# A nanobody against a NIPSNAP domain-containing protein

The starting design was a nanobody (VHH) that lay across a mostly helical surface of its target, a NIPSNAP domain-containing protein from Candidatus Thorarchaeota.

Target sequence: MAIYMLYRTKSKDEKSGELNELREEFEGIYKKYKVNIIGFWETADDPSEVYYISKYEDEADYKSTTDQLRSDERYAELTKKLEEVRLDFQAVKLTPLWIPE

Starting nanobody: QVQLVESGGGLVQAGDSLRLSCAASGLTFSDYFMGWFRQAPGREREFVASISDDGNTYYGTDSVKGRFAISRDNAKNTMYLQMNSLKPEDTAVYYCAAIKSSSYDLYWDYWGQGTQVTVSS

Folding the sequences together gives this model.
Amino acid sequence: MAIYMLYRTKSKDEKSGELNELREEFEGIYKKYKVNIIGFWETADDPSEVYYISKYEDEADYKSTTDQLRSDERYAELTKKLEEVRLDFQAVKLTPLWIPE
Amino acid sequence: QVQLVESGGGLVQAGDSLRLSCAASGLTFSDYFMGWFRQAPGREREFVASISDDGNTYYGTDSVKGRFAISRDNAKNTMYLQMNSLKPEDTAVYYCAAIKSSSYDLYWDYWGQGTQVTVSS
């Protein structure tokens, strides 16, 4: 069963530019590990708040992918930088009720 | 309350072997993803190796792969790094790190204080 992860990050207002730069660097890593990113969004009228959704084929795919991300040194470095600028972080594991085609 | 304590570092000659240990306390060790990082003076900290709660292993660079072997002993709450064929470029402070496997935040939660490894030519 497919797994969807919804992530929300809120930065300090004065750090929204840095948040966006980090987002661009993370995109390279997600491409490297073939993470299925459904999309990245910012909150309307608030560039300091971003959401993204990643999709995994099943629990095994989710665990394998996240284990690999944890083991990437650039990912670890970027995550530390993100922690320095973020005020809030939320992650929600979702299972689909309906996905339109 | 969680503590990670590295040991086994020291001064050795190029070509020698060392085994590093990371003793963990204050956590349910079998629930944790464990890793080794190193930092040489004037350089950024770099990923060396990691081992999942399920025992799957990951290695950072090709120069580490094949020379270093990570392992864990859940009965002893200890992770190991066997370092063979050591080179002067392996000289660094080696840190162990831990994150709970069920964590959705991928930032490493706990870090040890480090153990120095010095490889002379």

Residues are numbered sequentially along each chain, not by an antibody scheme. The binder's CDR2 faced target K63, D67, Q68 and S71, and its framework rested against target E73 and A76. F33 of CDR1 and much of CDR3 surrounded target R70, while CDR3 also reached target R86 and the strand residues M5, F89 and A91. All structures and outcomes here were computed, and none was tested by experiment.

Each round altered the parent sequence, meaning the best design up to that point.

## Around target K63, D67 and R70

Round 1 substituted Y to W at position 58, which left predicted affinity about as it was. This CDR2 tyrosine had lain against target D67, Q68 and S71. Tryptophan lost Q68 but still covered D67 and S71, suggesting that either flat ring could serve on this helix. The parent sequence kept Y58.

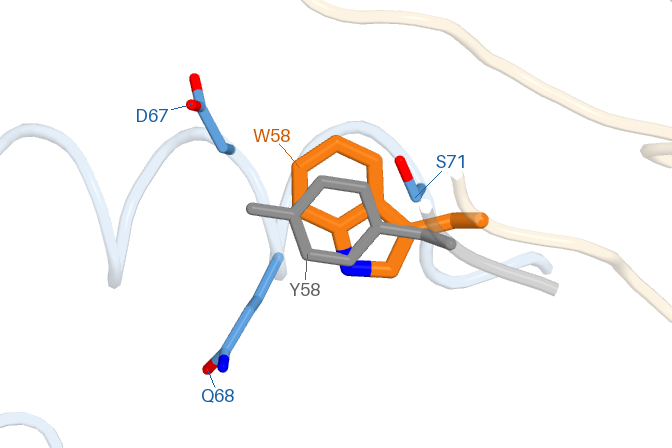
Y to W at position 58, with the old side chain gray, the new one orange, and target D67, Q68 and S71 blue. In every panel, a dashed line is a polar contact in that particular model; the text goes by what most predictions agree on, which may be fewer bonds.

Round 2 substituted S to D at position 101 in CDR3. What this did was reduce predicted binding. S101 had made a backbone hydrogen bond with target R70, whereas the variant could not be placed reliably. A nearby arginine was evidently not enough to make an acidic residue useful.

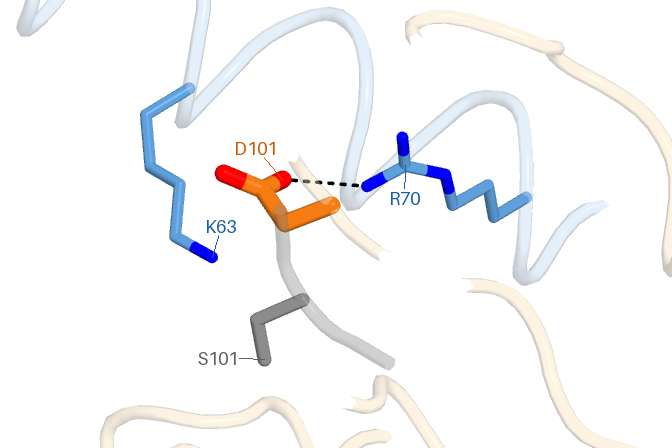
S to D at position 101, beside target K63 and R70.

Round 3 substituted F to E at position 33. Relative to the parent sequence, modelled binding fell sharply. The CDR1 ring had rested on target D67 and R70, and without it no dependable complex emerged. Glutamate probably both removed a broad packing surface and brought negative charge too near D67.

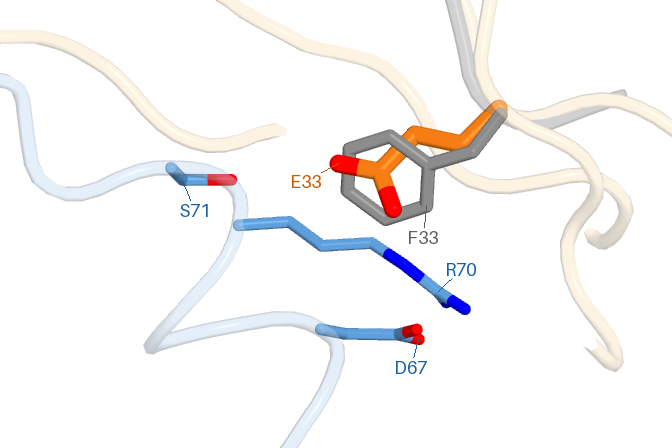
F to E at position 33, overlaid on the parent's pose with target D67, R70 and S71.

Round 4 combined S to R at position 52, D to W at position 54 and S to R at position 101. The set greatly weakened predicted affinity. In CDR2, S52 had grazed target K63 and D67, and D54 had formed a salt bridge with K63; in CDR3, S101 had bonded to target R70. The variant's placement was uncertain. New arginines near K63 and R70 may have been repelled, but no substitution could be blamed alone.

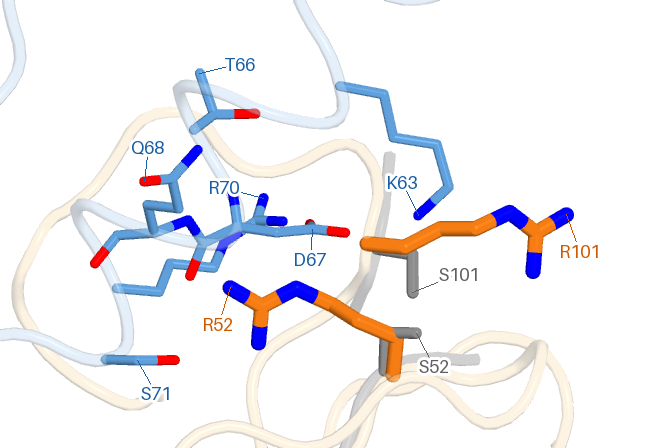
S to R at positions 52 and 101, overlaid on the parent's pose near target K63, D67 and R70.

## The flanking salt bridges

Round 5 substituted D to W at position 105, and its effect was to reduce computed binding. This CDR3 aspartate had paired with target R86 and touched F89. Tryptophan offered bulk but no charge to match the arginine, a likely reason that the variant found no settled position.

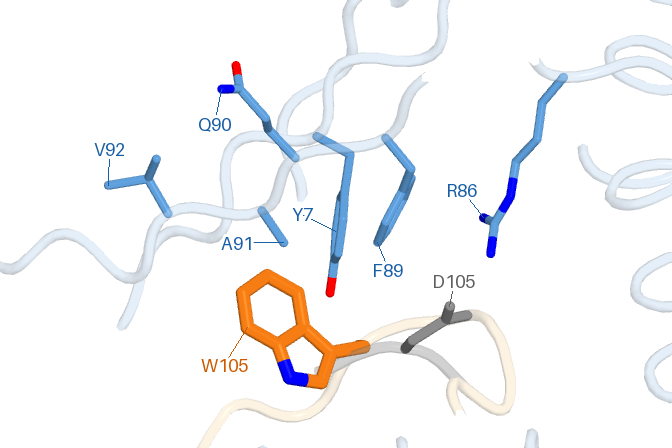
D to W at position 105, near target Y7, R86, F89 and A91.

Round 6 substituted D to Y at position 53 in CDR2. Compared with the parent sequence, the variant was predicted to bind less well. D53 had formed a salt bridge with target K63 while sitting near the like-charged D67. With tyrosine the binding arrangement became unclear, suggesting that the attraction had outweighed the repulsion.

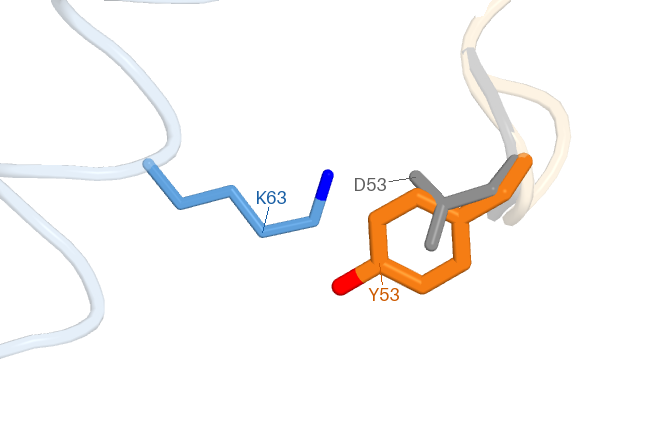
D to Y at position 53, overlaid on the parent's pose beside target K63.

## CDR2 and CDR3 across the helices and strands

Round 7 substituted N to T at position 56, which improved predicted affinity. Neither residue at this CDR2 position held a steady contact with the target. Elsewhere, binder S52 gained hydrogen bonds to target K63 and D67, a backbone hydrogen bond with target R70 passed from binder S101 to D105, and binder L106 left target L69 and R70. The benefit therefore seemed indirect, perhaps because branched threonine adjusted the loop's shape. T56 entered the parent sequence.

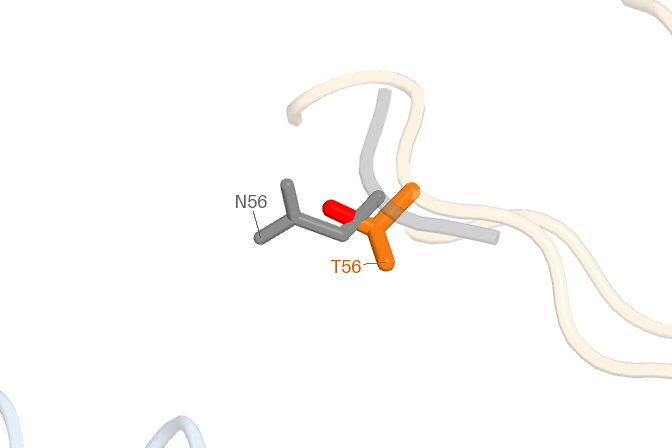
N to T at position 56, with no target residue close enough to draw.

Round 8 substituted L to P at position 106. What this did, essentially, was leave modelled binding unchanged. The CDR3 leucine now lay against target Y7, T79 and F89, and proline exchanged Y7 for Y75. The backbone bond with target R70 returned from binder D105 to S101. One nonpolar arrangement apparently replaced a comparable one, and L106 was retained.

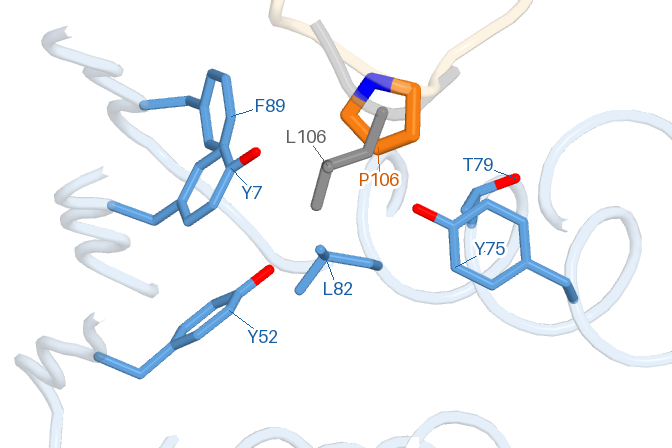
L to P at position 106, among target Y7, Y75, T79 and F89.

Round 9 substituted Y to I at position 58. Against the parent sequence, predicted binding dropped steeply. Tyrosine had covered target D67, Q68 and S71, but the isoleucine variant gave no trustworthy placement. Since tryptophan had been tolerated, this position probably needed an aromatic face, which a branched aliphatic group could not supply.

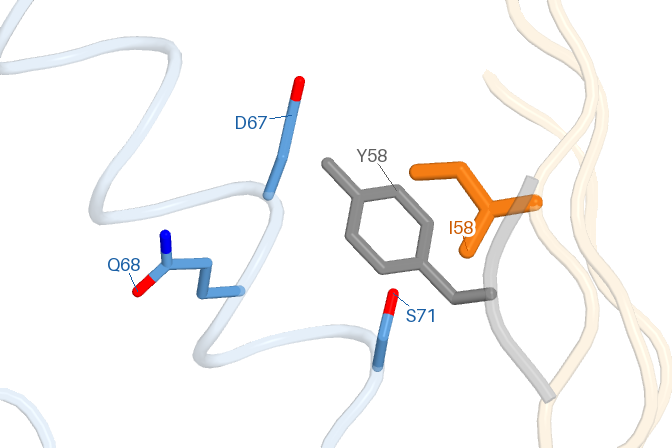
Y to I at position 58, facing target D67, Q68 and S71.

Round 10 repeated D to W at position 105, now alongside T56, and it again weakened predicted affinity. This time the contacts could be compared. Tryptophan preserved the backbone bond with target R70 and the contact with F89, but lost the salt bridge to R86. Binder L106 also shifted from target Y7, T79 and F89 to T66, L69 and R70. Both results at position 105 pointed to the value of the negative charge.

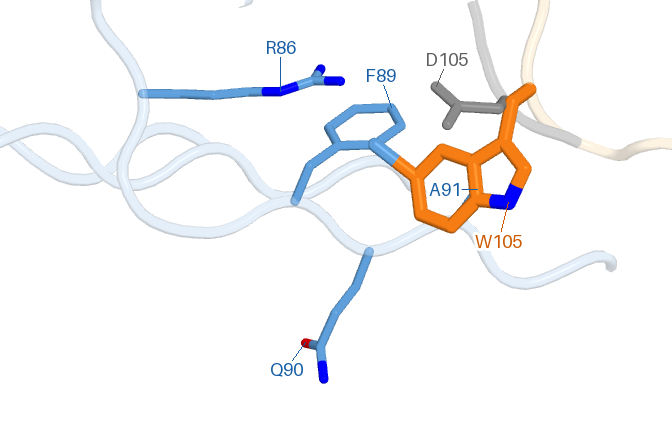
D to W at position 105, with target R86, F89, Q90 and A91.

Round 11 combined S to D at position 103, Y to P at position 104 and Y to R at position 107. Together, these CDR3 substitutions boosted computed binding. D103 kept the backbone bond with target R70. P104 touched only target A91, giving up the tyrosine's contacts with M5 and K93, including a hydrogen bond to the latter. Y107 had lain along target T79, K80 and E83; R107 kept only E83 but formed a salt bridge with it, despite the nearby positive R86.

Among other rearrangements, binder F47 and S101 gained backbone bonds with target E73 and R70 respectively, while binder I99 and D105 loosened their hold on R70. The new salt bridge and a stiffer loop were plausible contributors, although this round could not separate them. All three substitutions were carried forward.

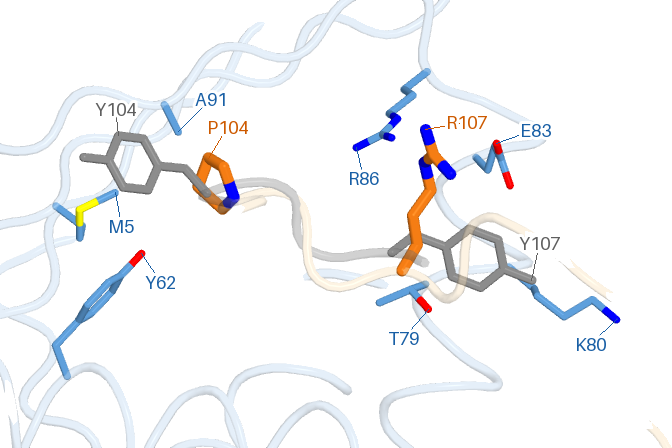
Y to P at position 104 and Y to R at position 107, near target M5, T79, K80, E83, R86 and A91.

Round 12 substituted W to F at position 108 in CDR3. Relative to the parent sequence, this reduced expected binding. Tryptophan had hydrogen-bonded to the backbone of target R70, which phenylalanine only brushed. The smaller ring lacked the indole NH donor, a likely cause of the loss.

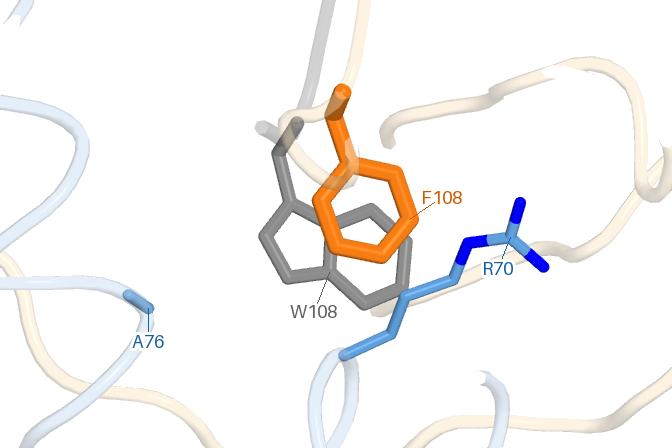
W to F at position 108, beside target R70 and A76.

Round 13 substituted R to S at position 107, which weakened predicted affinity. Serine still touched target E83, but a hydrogen bond replaced the salt bridge, and binder F47 lost its backbone bond with target E73. This single substitution supported a role for arginine itself, whose attraction to E83 apparently outweighed repulsion from target R86.

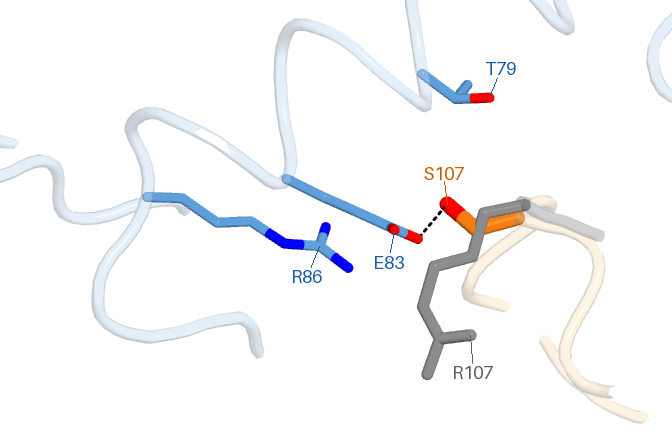
R to S at position 107, with target T79, E83 and R86.

## From target S71 and R70 to the strand edge

Round 14 substituted S to L at position 50. What this did was cut modelled binding severely. The small CDR2 serine had hydrogen-bonded to target S71, and the leucine variant could not be positioned with confidence. Leucine had no hydroxyl and probably crowded the helix as well.

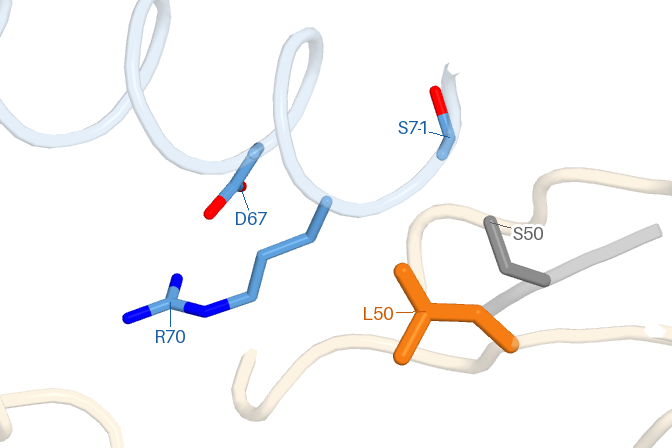
S to L at position 50, near target D67, R70 and S71.

Round 15 substituted I to V at position 99 in CDR3. Compared with the parent sequence, predicted binding improved. Isoleucine had by now only a glancing contact with target R70, whereas valine settled against it. Being one carbon smaller may have allowed a closer fit. V99 joined the parent sequence.

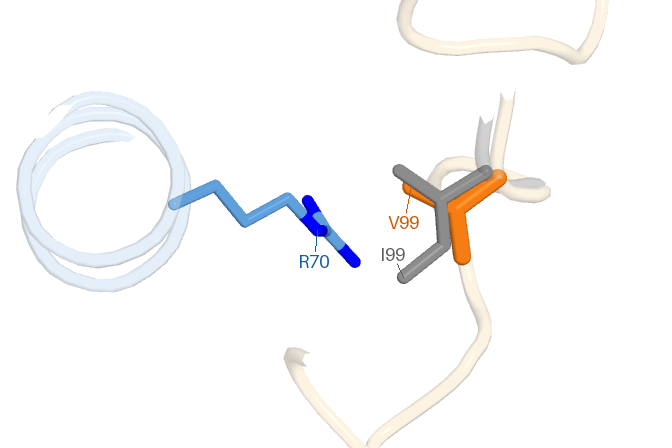
I to V at position 99, beside target R70.

Round 16 combined F to Y at position 33, S to K at position 52 and W to E at position 108, and greatly weakened predicted affinity. F33 had rested on target D67 and R70, S52 had bonded to target K63 and D67, and W108 had held target R70. With all three CDRs altered, no reliable complex formed in the model. Lysine near K63 and the missing indole were possible causes, but their effects were not isolated.

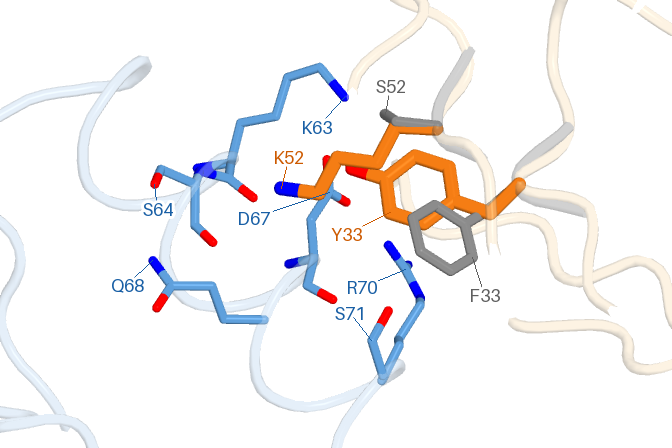
F to Y at position 33 and S to K at position 52, overlaid on the parent's pose near target K63, D67 and R70.

Round 17 substituted P to Q at position 104. Its effect was a large reduction in computed binding. Glutamine kept the contact with target A91 and added M5, so the contacts did not explain the result. Proline may have steadied this version of CDR3, although earlier versions had accommodated tyrosine. P104 stayed.

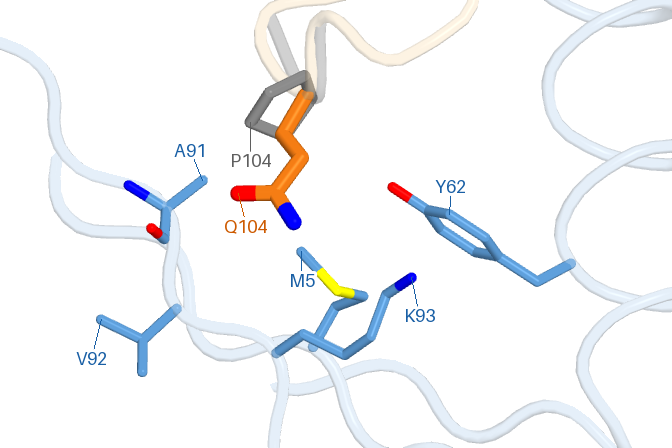
P to Q at position 104, near target M5, A91 and K93.

## The whole interface

The best design came from round 15 and carried T56, V99, D103, P104 and R107. It was predicted to bind far better than the starting nanobody, through a confidently modelled interface.

Final sequence: QVQLVESGGGLVQAGDSLRLSCAASGLTFSDYFMGWFRQAPGREREFVASISDDGTTYYGTDSVKGRFAISRDNAKNTMYLQMNSLKPEDTAVYYCAAVKSSDPDLRWDYWGQGTQVTVSS

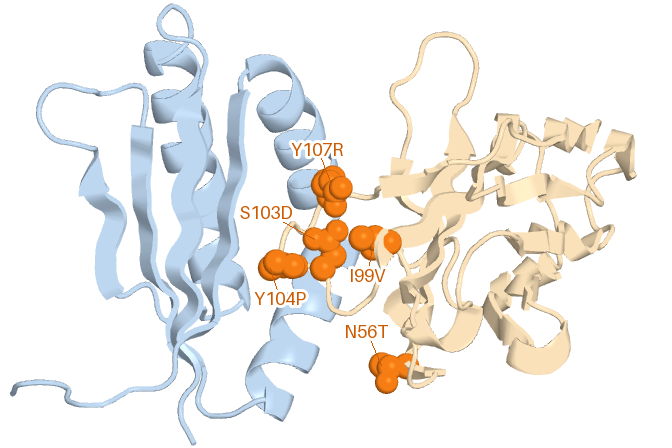
The final complex, with the target pale blue, the binder pale orange and side chains that differ from the start as orange spheres.

The predictions favored a binder that enclosed target R70 with aromatic F33, compact V99, the hydrogen-bonding indole of W108 and backbone bonds from positions 101 and 103. Along the same helix, they favored an aromatic ring at binder position 58 and a small hydroxyl side chain at 50, and probably at 52. On the flanks they favored complementary charges: binder D53 with target K63, binder D105 with target R86, and binder R107 with target E83. Binder T56 and P104 were preferred, possibly for loop shape, while position 106 accepted leucine or proline.

The predictions disfavored trading those salt bridges for neutral residues, placing acids at binder positions 33 or 101, putting leucine at 50 or glutamine at 104, and giving up the ring at 58 or the indole at 108.